Researcher: The target is antitoxin YobK from Planctomycetia: MHSHIDAFPDKQCGAGANDDDIASAETALGIQFPESYRSFLRKVGWGEFSYELLYGLGMDTPDPLGLVRNTLSERHEASPPLPLHFLPVMNDGAGNNYCLDTSRLVSGECPVVFWDHEQGNNQTPDVEAESFDLWLIELLEELLQG

The starting antibody Fv, numbered sequentially along each chain, is: VH: EVQLQESGPSLVKPSQTLSLTCSVTGDSISRGSSSWIRKFPGNKLEYMGYILSKGKTYYHPSLKSRISITRDTSKNQYYLQLNSVTTEDTATYYCARGRMEYWGQGTSVTVSS VL: DIVLTQSPATLSVTPGDSVSLSCRASQSVFLYLHWYQQKSHESPRLLIKYASIRASGIPSRFSGSGSGTDFTLSINSVETEDFGMYFCQQSNRFPLTFGGGTKLEIK

Computed backbone of the complex, before any changes:
Amino acid sequence: MHSHIDAFPDKQCGAGANDDDIASAETALGIQFPESYRSFLRKVGWGEFSYELLYGLGMDTPDPLGLVRNTLSERHEASPPLPLHFLPVMNDGAGNNYCLDTSRLVSGECPVVFWDHEQGNNQTPDVEAESFDLWLIELLEELLQG
Amino acid sequence: EVQLQESGPSLVKPSQTLSLTCSVTGDSISRGSSSWIRKFPGNKLEYMGYILSKGKTYYHPSLKSRISITRDTSKNQYYLQLNSVTTEDTATYYCARGRMEYWGQGTSVTVSS
Amino acid sequence: DIVLTQSPATLSVTPGDSVSLSCRASQSVFLYLHWYQQKSHESPRLLIKYASIRASGIPSRFSGSGSGTDFTLSINSVETEDFGMYFCQQSNRFPLTFGGGTKLEIK
């Protein structure tokens, strides 16, 4: 994951989040983050890779990319409301979110799922990847295939 | 550099099917969303729909019965098909990608007898 | 559908003036509000994404602000190349919708 981030040419990233920022976000959201996402947050905090925008943490995070603010907005302002155990990390540009399903945390990792705002509360979200790091690696590799 | 180019007929008769192609260079359509937008006379923009990386489609409710968005990842092209057109479908049609940061130049389509 | 209402419909200014364009949403779009410029015979050009982030290559005289239902595009010291149509667009809920536009024209 880290080497893919470092090698990506057309990016803007943060300076990283410290452990206190991460712990405060976990407390505010009532979610335990998977280890690969914590590693991303420590390394860069947030990122824009080509046209894709990942939510994150850190003092330099642009307001639209704030992880906590976006998660709370999806929980409280969206219809259907985001489940409390989903952590959105990237929107699709049309009201859907790629989320970490923290209810399935196993050995410090959980799958990335697609939350479809048009499928209602009882949807069975598609699994996009087995973990955040695998999902991000695939994302970055696909962006470079252009 | 990401570039998009619309192609297709400029004139379509009422009740026929409008078919447009978006050819993409500098980006792979196997990832992200691929959109179609149209601009009516009078500068009204309408978002018609999009297709996602795994092939799932989302269509404007008013078009849902007659629109189809498809793709061919081997050609790096995606397509608009609009059935049973009327004169009210006369518009400039745009393809867009990259969260609508990258747009084609647009193709003008007139629906007339 | 989320209706975006832009005002004014037309704004006549002299180069060097500073202006603000308004976009109001019929329900909250949070920060998922974007601004486009479209000149005659051109495709739309993304200016501002997510209320306040300038798109790549956009001059610093363009800025955006707002959240929820009320959004503003500001242009400090309008240049002659800035005249044209300006549209807001929301991506909070499908279908994605555009505002009716503001025409920025030379006085």

Modeller: All structures and binding outcomes here are computational predictions, not measurements.

Researcher: What does heavy-chain S28L/R99I do?

Modeller: Predicted binding is far weaker, so the starting design stays. Arg99 in CDR-H3 forms a salt bridge with target Glu52 and hydrogen bonds with target Tyr51 and Asn91; isoleucine makes no lasting contact. That loss probably outweighs Leu28's new packing against target Gln145.

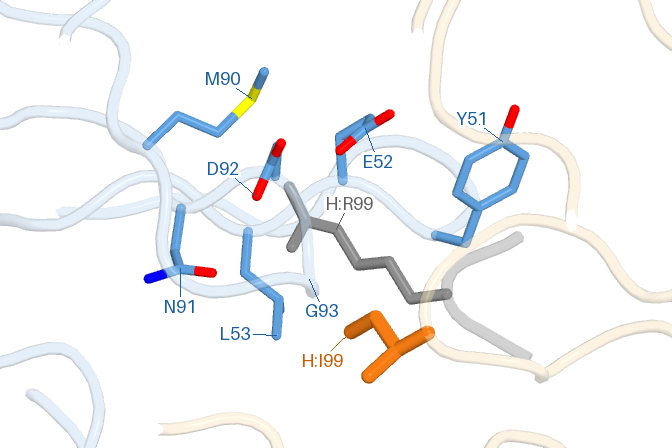
Heavy-chain R99I, old side chain gray and new orange, with target residues including Tyr51, Glu52 and Asn91 in blue. Each close-up shows one of several predicted models, with close polar atoms joined by dashes; the discussion ignores those that don't recur across predictions.

Researcher: And heavy-chain R31F/R97Y?

Modeller: Predicted affinity is about the same, and neither mutation is kept. Phe31 in CDR-H1 still touches target Glu142 but leaves Leu139. Tyr97 preserves the hydrogen bond to target Tyr51 and adds packing there, perhaps offsetting heavy-chain Asp27's lost contacts with that residue.

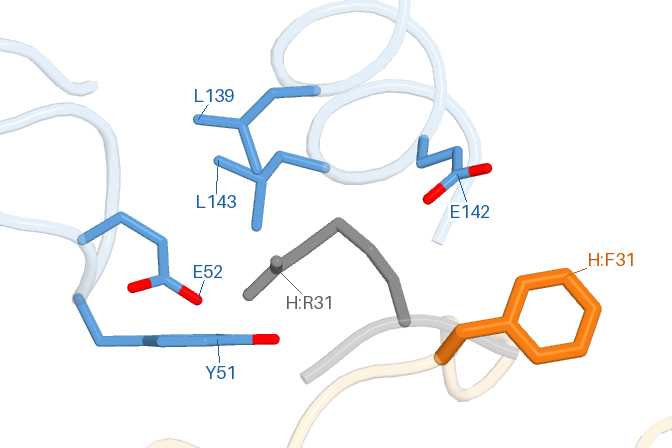
Heavy-chain R31F near target Leu139 and Glu142.

Researcher: What about light-chain F30K/N92Q?

Modeller: It is roughly level by the score, so the start stands. In CDR-L1, Lys30 trades phenylalanine's packing against target Arg69 and Asn70 for a hydrogen bond to Ser73 and a salt bridge to Glu74 on the same helix. Gln92 only grazes the target.

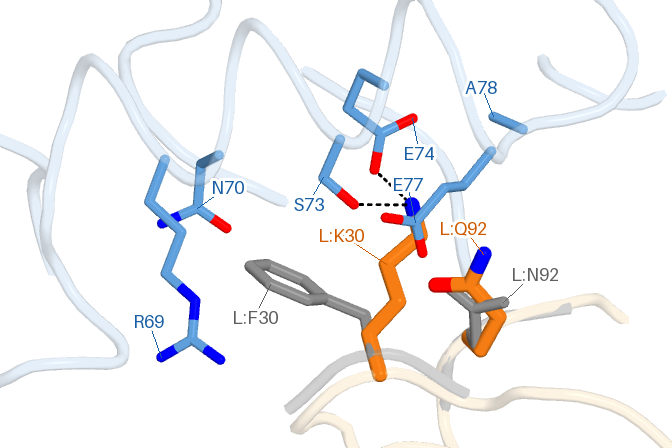
Light-chain F30K/N92Q beside target Arg69, Asn70, Ser73 and Glu74.

Researcher: How does heavy-chain R31K/G98N fare?

Modeller: Predicted affinity is lower. Lys31 exchanges packing against target Leu139 for a hydrogen bond to Gln145. Asn98 bonds to target Tyr51, but heavy-chain Asp27 and Arg97 stop doing so, suggesting that the new side chain displaces useful partners.

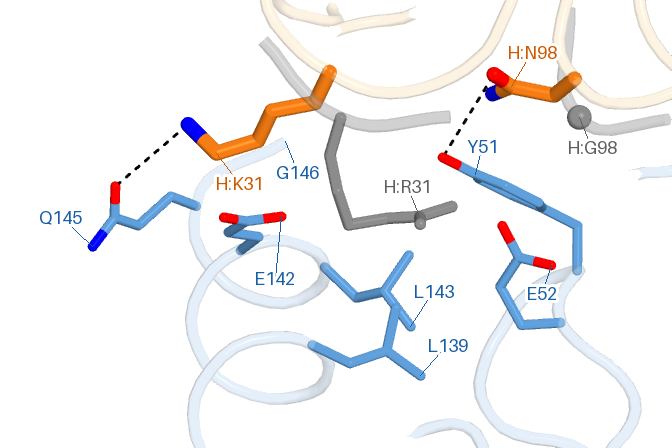
Heavy-chain R31K/G98N with target Tyr51, Leu139 and Gln145.

Researcher: And heavy-chain Y58M/G98E?

Modeller: This variant is inferior to the start by the score. Met58 in CDR-H2 still touches target Glu118 but loses tyrosine's hydrogen bond and packing with Asp116. Glu98 rests against target Tyr51 while heavy-chain Asp27 lets go of it. Either mutation could be responsible.

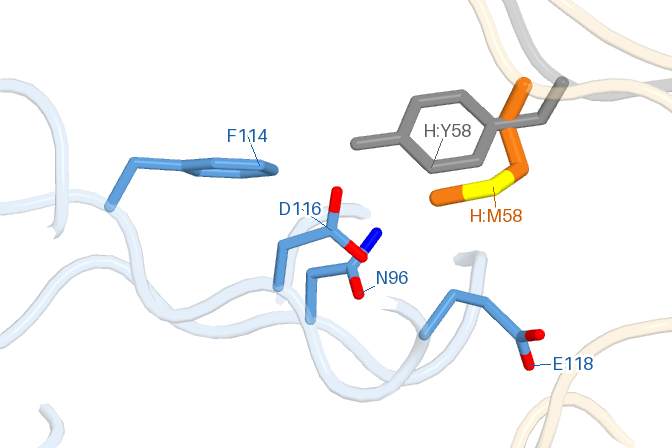
Heavy-chain Y58M near target Asp116 and Glu118.

Researcher: What happens with light-chain L31E/S91Y?

Modeller: Predicted binding is much weaker. Originally, Leu31 lies against target Pro64, and Ser91 shares a backbone hydrogen bond with target Gly95. The variant cannot be placed reliably on the target, so no new contacts are available to explain the drop.

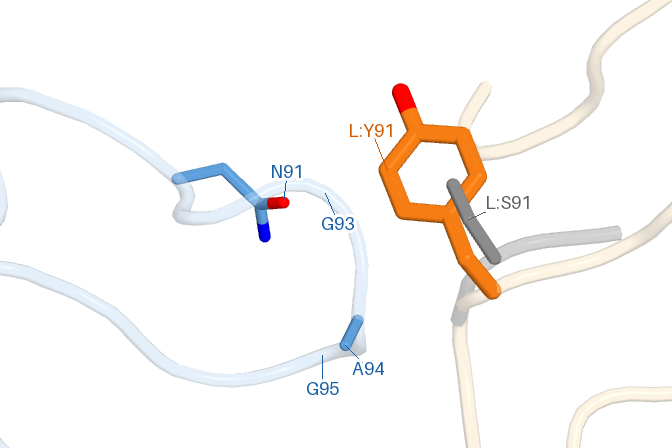
Light-chain S91Y with target Asn91, Gly93, Ala94 and Gly95.

Researcher: And light-chain S91H/L96M?

Modeller: That pair lowers predicted affinity. In CDR-L3, Met96 touches target Ala94 as leucine does, but His91 loses the backbone bond to target Gly95. A ring may be too bulky to sit close to this loop.

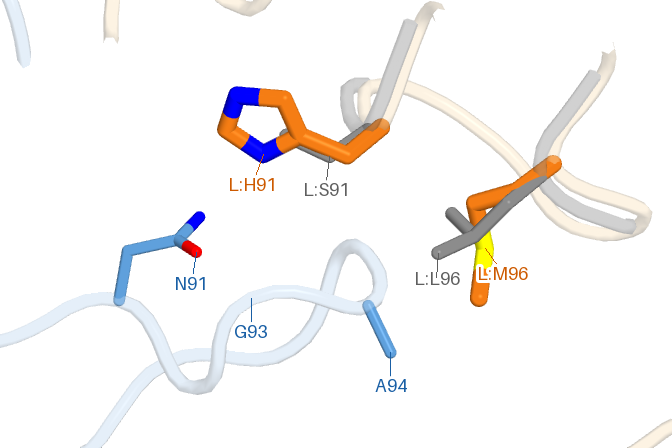
Light-chain S91H/L96M beside target Asn91, Gly93 and Ala94.

Researcher: What does heavy-chain K56R/Y58F give?

Modeller: Predicted binding is stronger, making this the best design so far. Arg56 keeps lysine's salt bridge to target Asp116, adds one to Asp126 and touches Phe114; its broad charged group suits paired carboxylates. Phe58 gives up a hydrogen bond but extends its packing to target Asn96, Phe114 and His117. Their contributions cannot be separated.

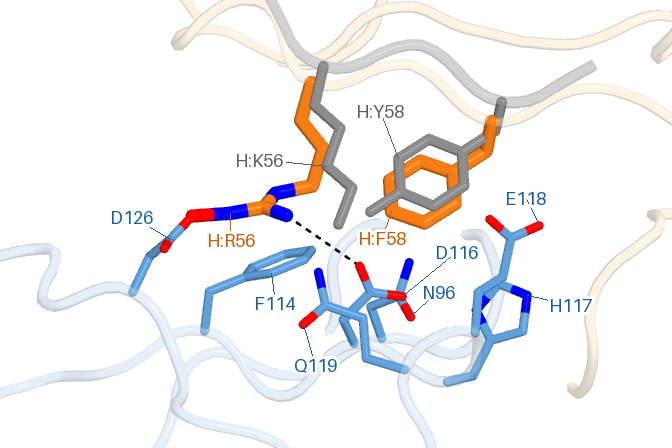
Heavy-chain K56R/Y58F with target Phe114, Asp116 and Asp126.

Researcher: From there, what about heavy-chain F58K with light-chain K49R?

Modeller: Predicted affinity hardly changes, and neither is adopted. Lys58 replaces ring packing with salt bridges to target Asp116 and Glu118, apparently an even trade. Framework Arg49 pairs with target Glu48 just as lysine does.

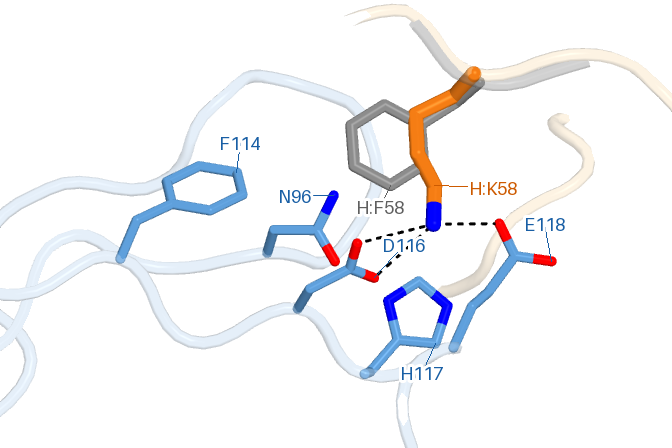
Heavy-chain F58K near target Asp116 and Glu118.

Researcher: And heavy-chain G98N/R99H?

Modeller: By the score, it is far inferior to the best design so far. Asn98 adds packing against target Tyr51. His99 hydrogen-bonds to target Glu52, but arginine's salt bridge and its bonds to target Tyr51 and Asn91 disappear. Histidine, shorter and mostly neutral, probably cannot sustain that network.

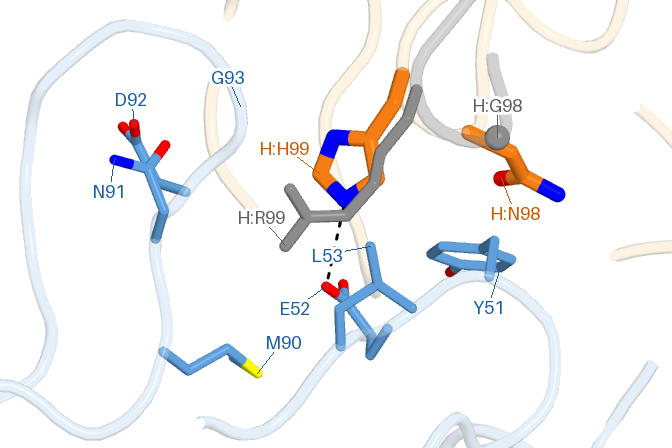
Heavy-chain G98N/R99H with target Tyr51, Glu52 and Asn91.

Researcher: How about heavy-chain K54R with light-chain Y32L?

Modeller: Predicted affinity is much lower. Arg54 retains the salt bridge to target Glu128, whereas nonpolar Leu32 cannot make tyrosine's hydrogen bonds to target Tyr55 and Asn70. Those missing bonds seem the likelier cause.

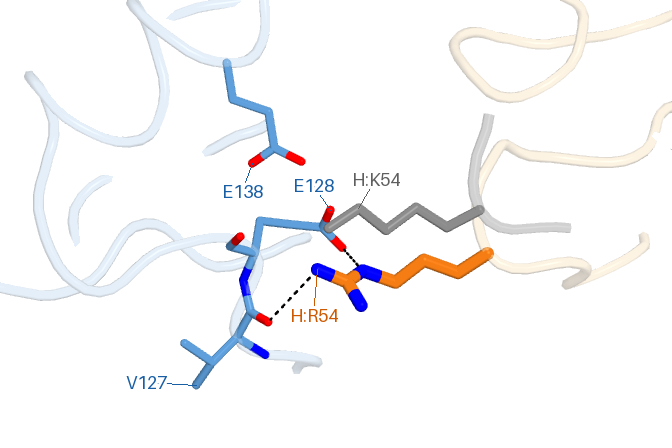
Heavy-chain K54R beside target Val127 and Glu128.

Researcher: And light-chain R93K/F94Y?

Modeller: Weaker binding is predicted. Despite keeping the charge, Lys93 loses arginine's salt bridge to target Glu74 and its contact with Ala78. Tyr94 moves a backbone hydrogen bond from target Ala94 to His117 and leans on Glu118.

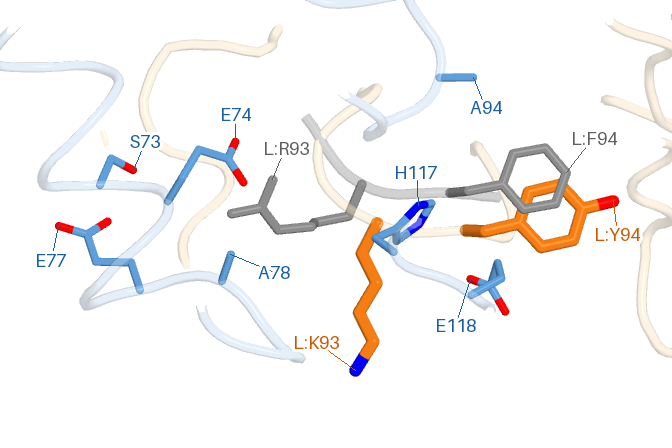
Light-chain R93K/F94Y with target Glu74, Ala78, His117 and Glu118.

Researcher: What of heavy-chain I29V with light-chain Y32K?

Modeller: Predicted affinity is higher, and both mutations carry forward. Lys32 drops the bond to target Tyr55, keeps the one to Asn70 and gains a salt bridge to Glu74. That charge pairing plausibly helps. Heavy-chain position 29 has no stable target contact either way, though it could act indirectly.

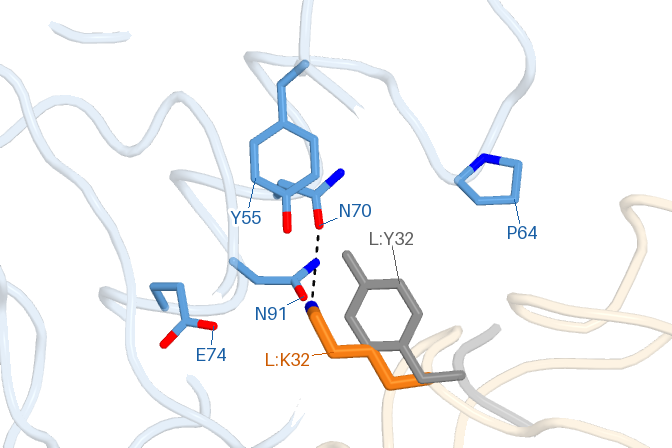
Light-chain Y32K near target Tyr55, Asn70 and Glu74.

Researcher: And heavy-chain G32D with light-chain I53R?

Modeller: Predicted binding becomes far weaker. Arg53 in CDR-L2 stays against target Pro64 and adds a salt bridge to Glu48. However, Asp32 puts a negative charge beside target Glu52, which glycine only brushes, so repulsion may dominate.

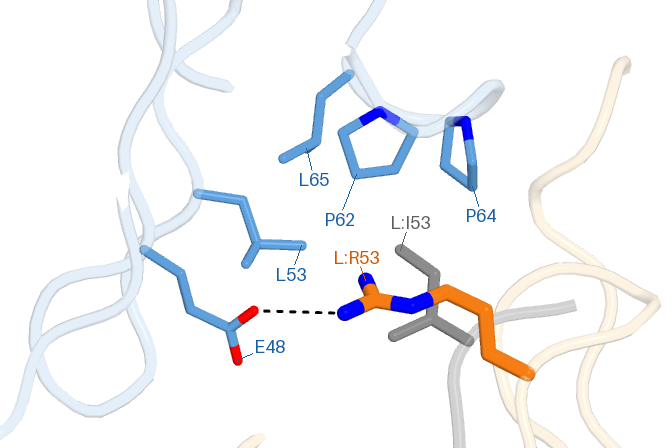
Light-chain I53R beside target Glu48 and Pro64.

Researcher: How does light-chain F30V/F94Y do?

Modeller: It is far inferior by the score. The smaller Val30 touches target Ser73 but no longer reaches Arg69 or Asn70, and it lacks the polar bonds lysine offers there. Tyr94 packs against target His117 but loses its backbone bond to it. Both losses may matter.

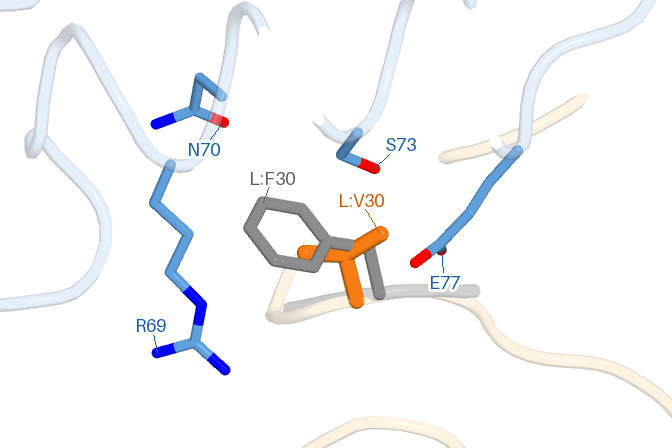
Light-chain F30V with target Arg69, Asn70 and Ser73.

Researcher: And heavy-chain F58N with light-chain N92D?

Modeller: This variant is superior by the score, and both mutations stay. The direct contacts do not explain why: Asn58 swaps packing against target Asn96, Phe114 and Asp116 for Glu118 alone, and Asp92, replacing a scarcely engaged asparagine, brings a like charge near target Glu74. Elsewhere, heavy-chain Arg31 and Arg56 gain salt bridges to target Glu52 and Asp116 respectively, which might compensate.

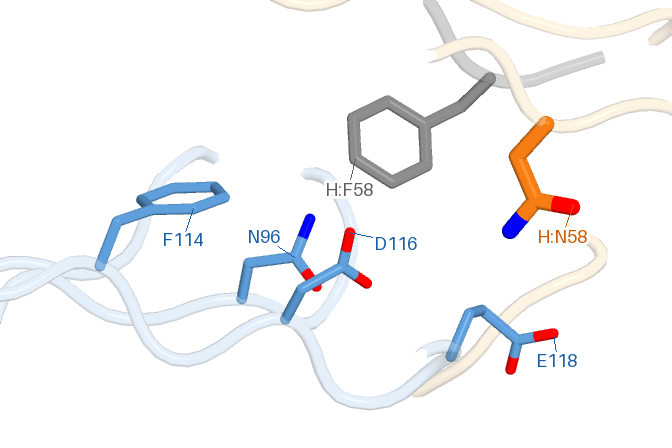
Heavy-chain F58N near target Asn96, Phe114, Asp116 and Glu118.

Researcher: Which design is best overall?

Modeller: The one carrying heavy-chain I29V/K56R/Y58N and light-chain Y32K/N92D. Its interface is confidently modelled, and its predicted binding is far stronger than the start's. Its sequence is: VH: EVQLQESGPSLVKPSQTLSLTCSVTGDSVSRGSSSWIRKFPGNKLEYMGYILSKGRTNYHPSLKSRISITRDTSKNQYYLQLNSVTTEDTATYYCARGRMEYWGQGTSVTVSS VL: DIVLTQSPATLSVTPGDSVSLSCRASQSVFLKLHWYQQKSHESPRLLIKYASIRASGIPSRFSGSGSGTDFTLSINSVETEDFGMYFCQQSDRFPLTFGGGTKLEIK

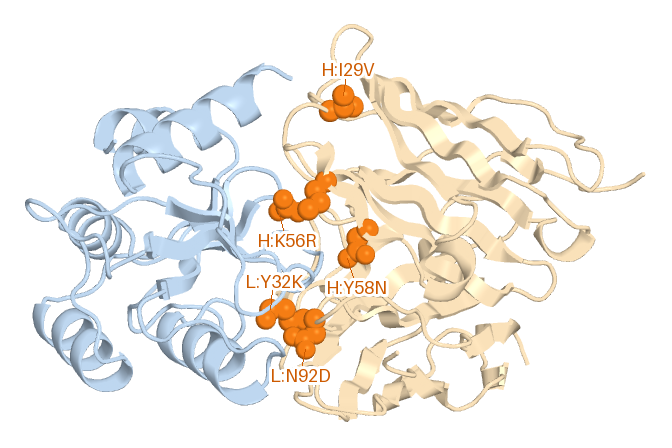
The final complex, target pale blue and binder pale orange, with side chains that differ from the start as orange spheres.

Researcher: What does this target want from a binder?

Modeller: The predictions favor positive side chains facing its acidic residues: heavy-chain Arg99 and Arg31 at target Glu52, heavy-chain Arg56 at target Asp116 and Asp126, light-chain Lys32 at target Glu74, and light-chain lysine or arginine at position 49 opposite target Glu48. They also favor phenylalanine or lysine at light-chain position 30 against the target helix, and small residues at heavy-chain 98 and light-chain 91. Light-chain Leu31, Tyr50 and Ile53 supply hydrophobic packing around target Pro64, while heavy-chain 58 accepts varied chemistry.

Since the mutations come in pairs, these preferences are inferences. The predictions argue against replacing heavy-chain Arg99, putting an acid at heavy-chain 32, or using valine at light-chain 30, leucine at light-chain 32 or tyrosine at light-chain 94.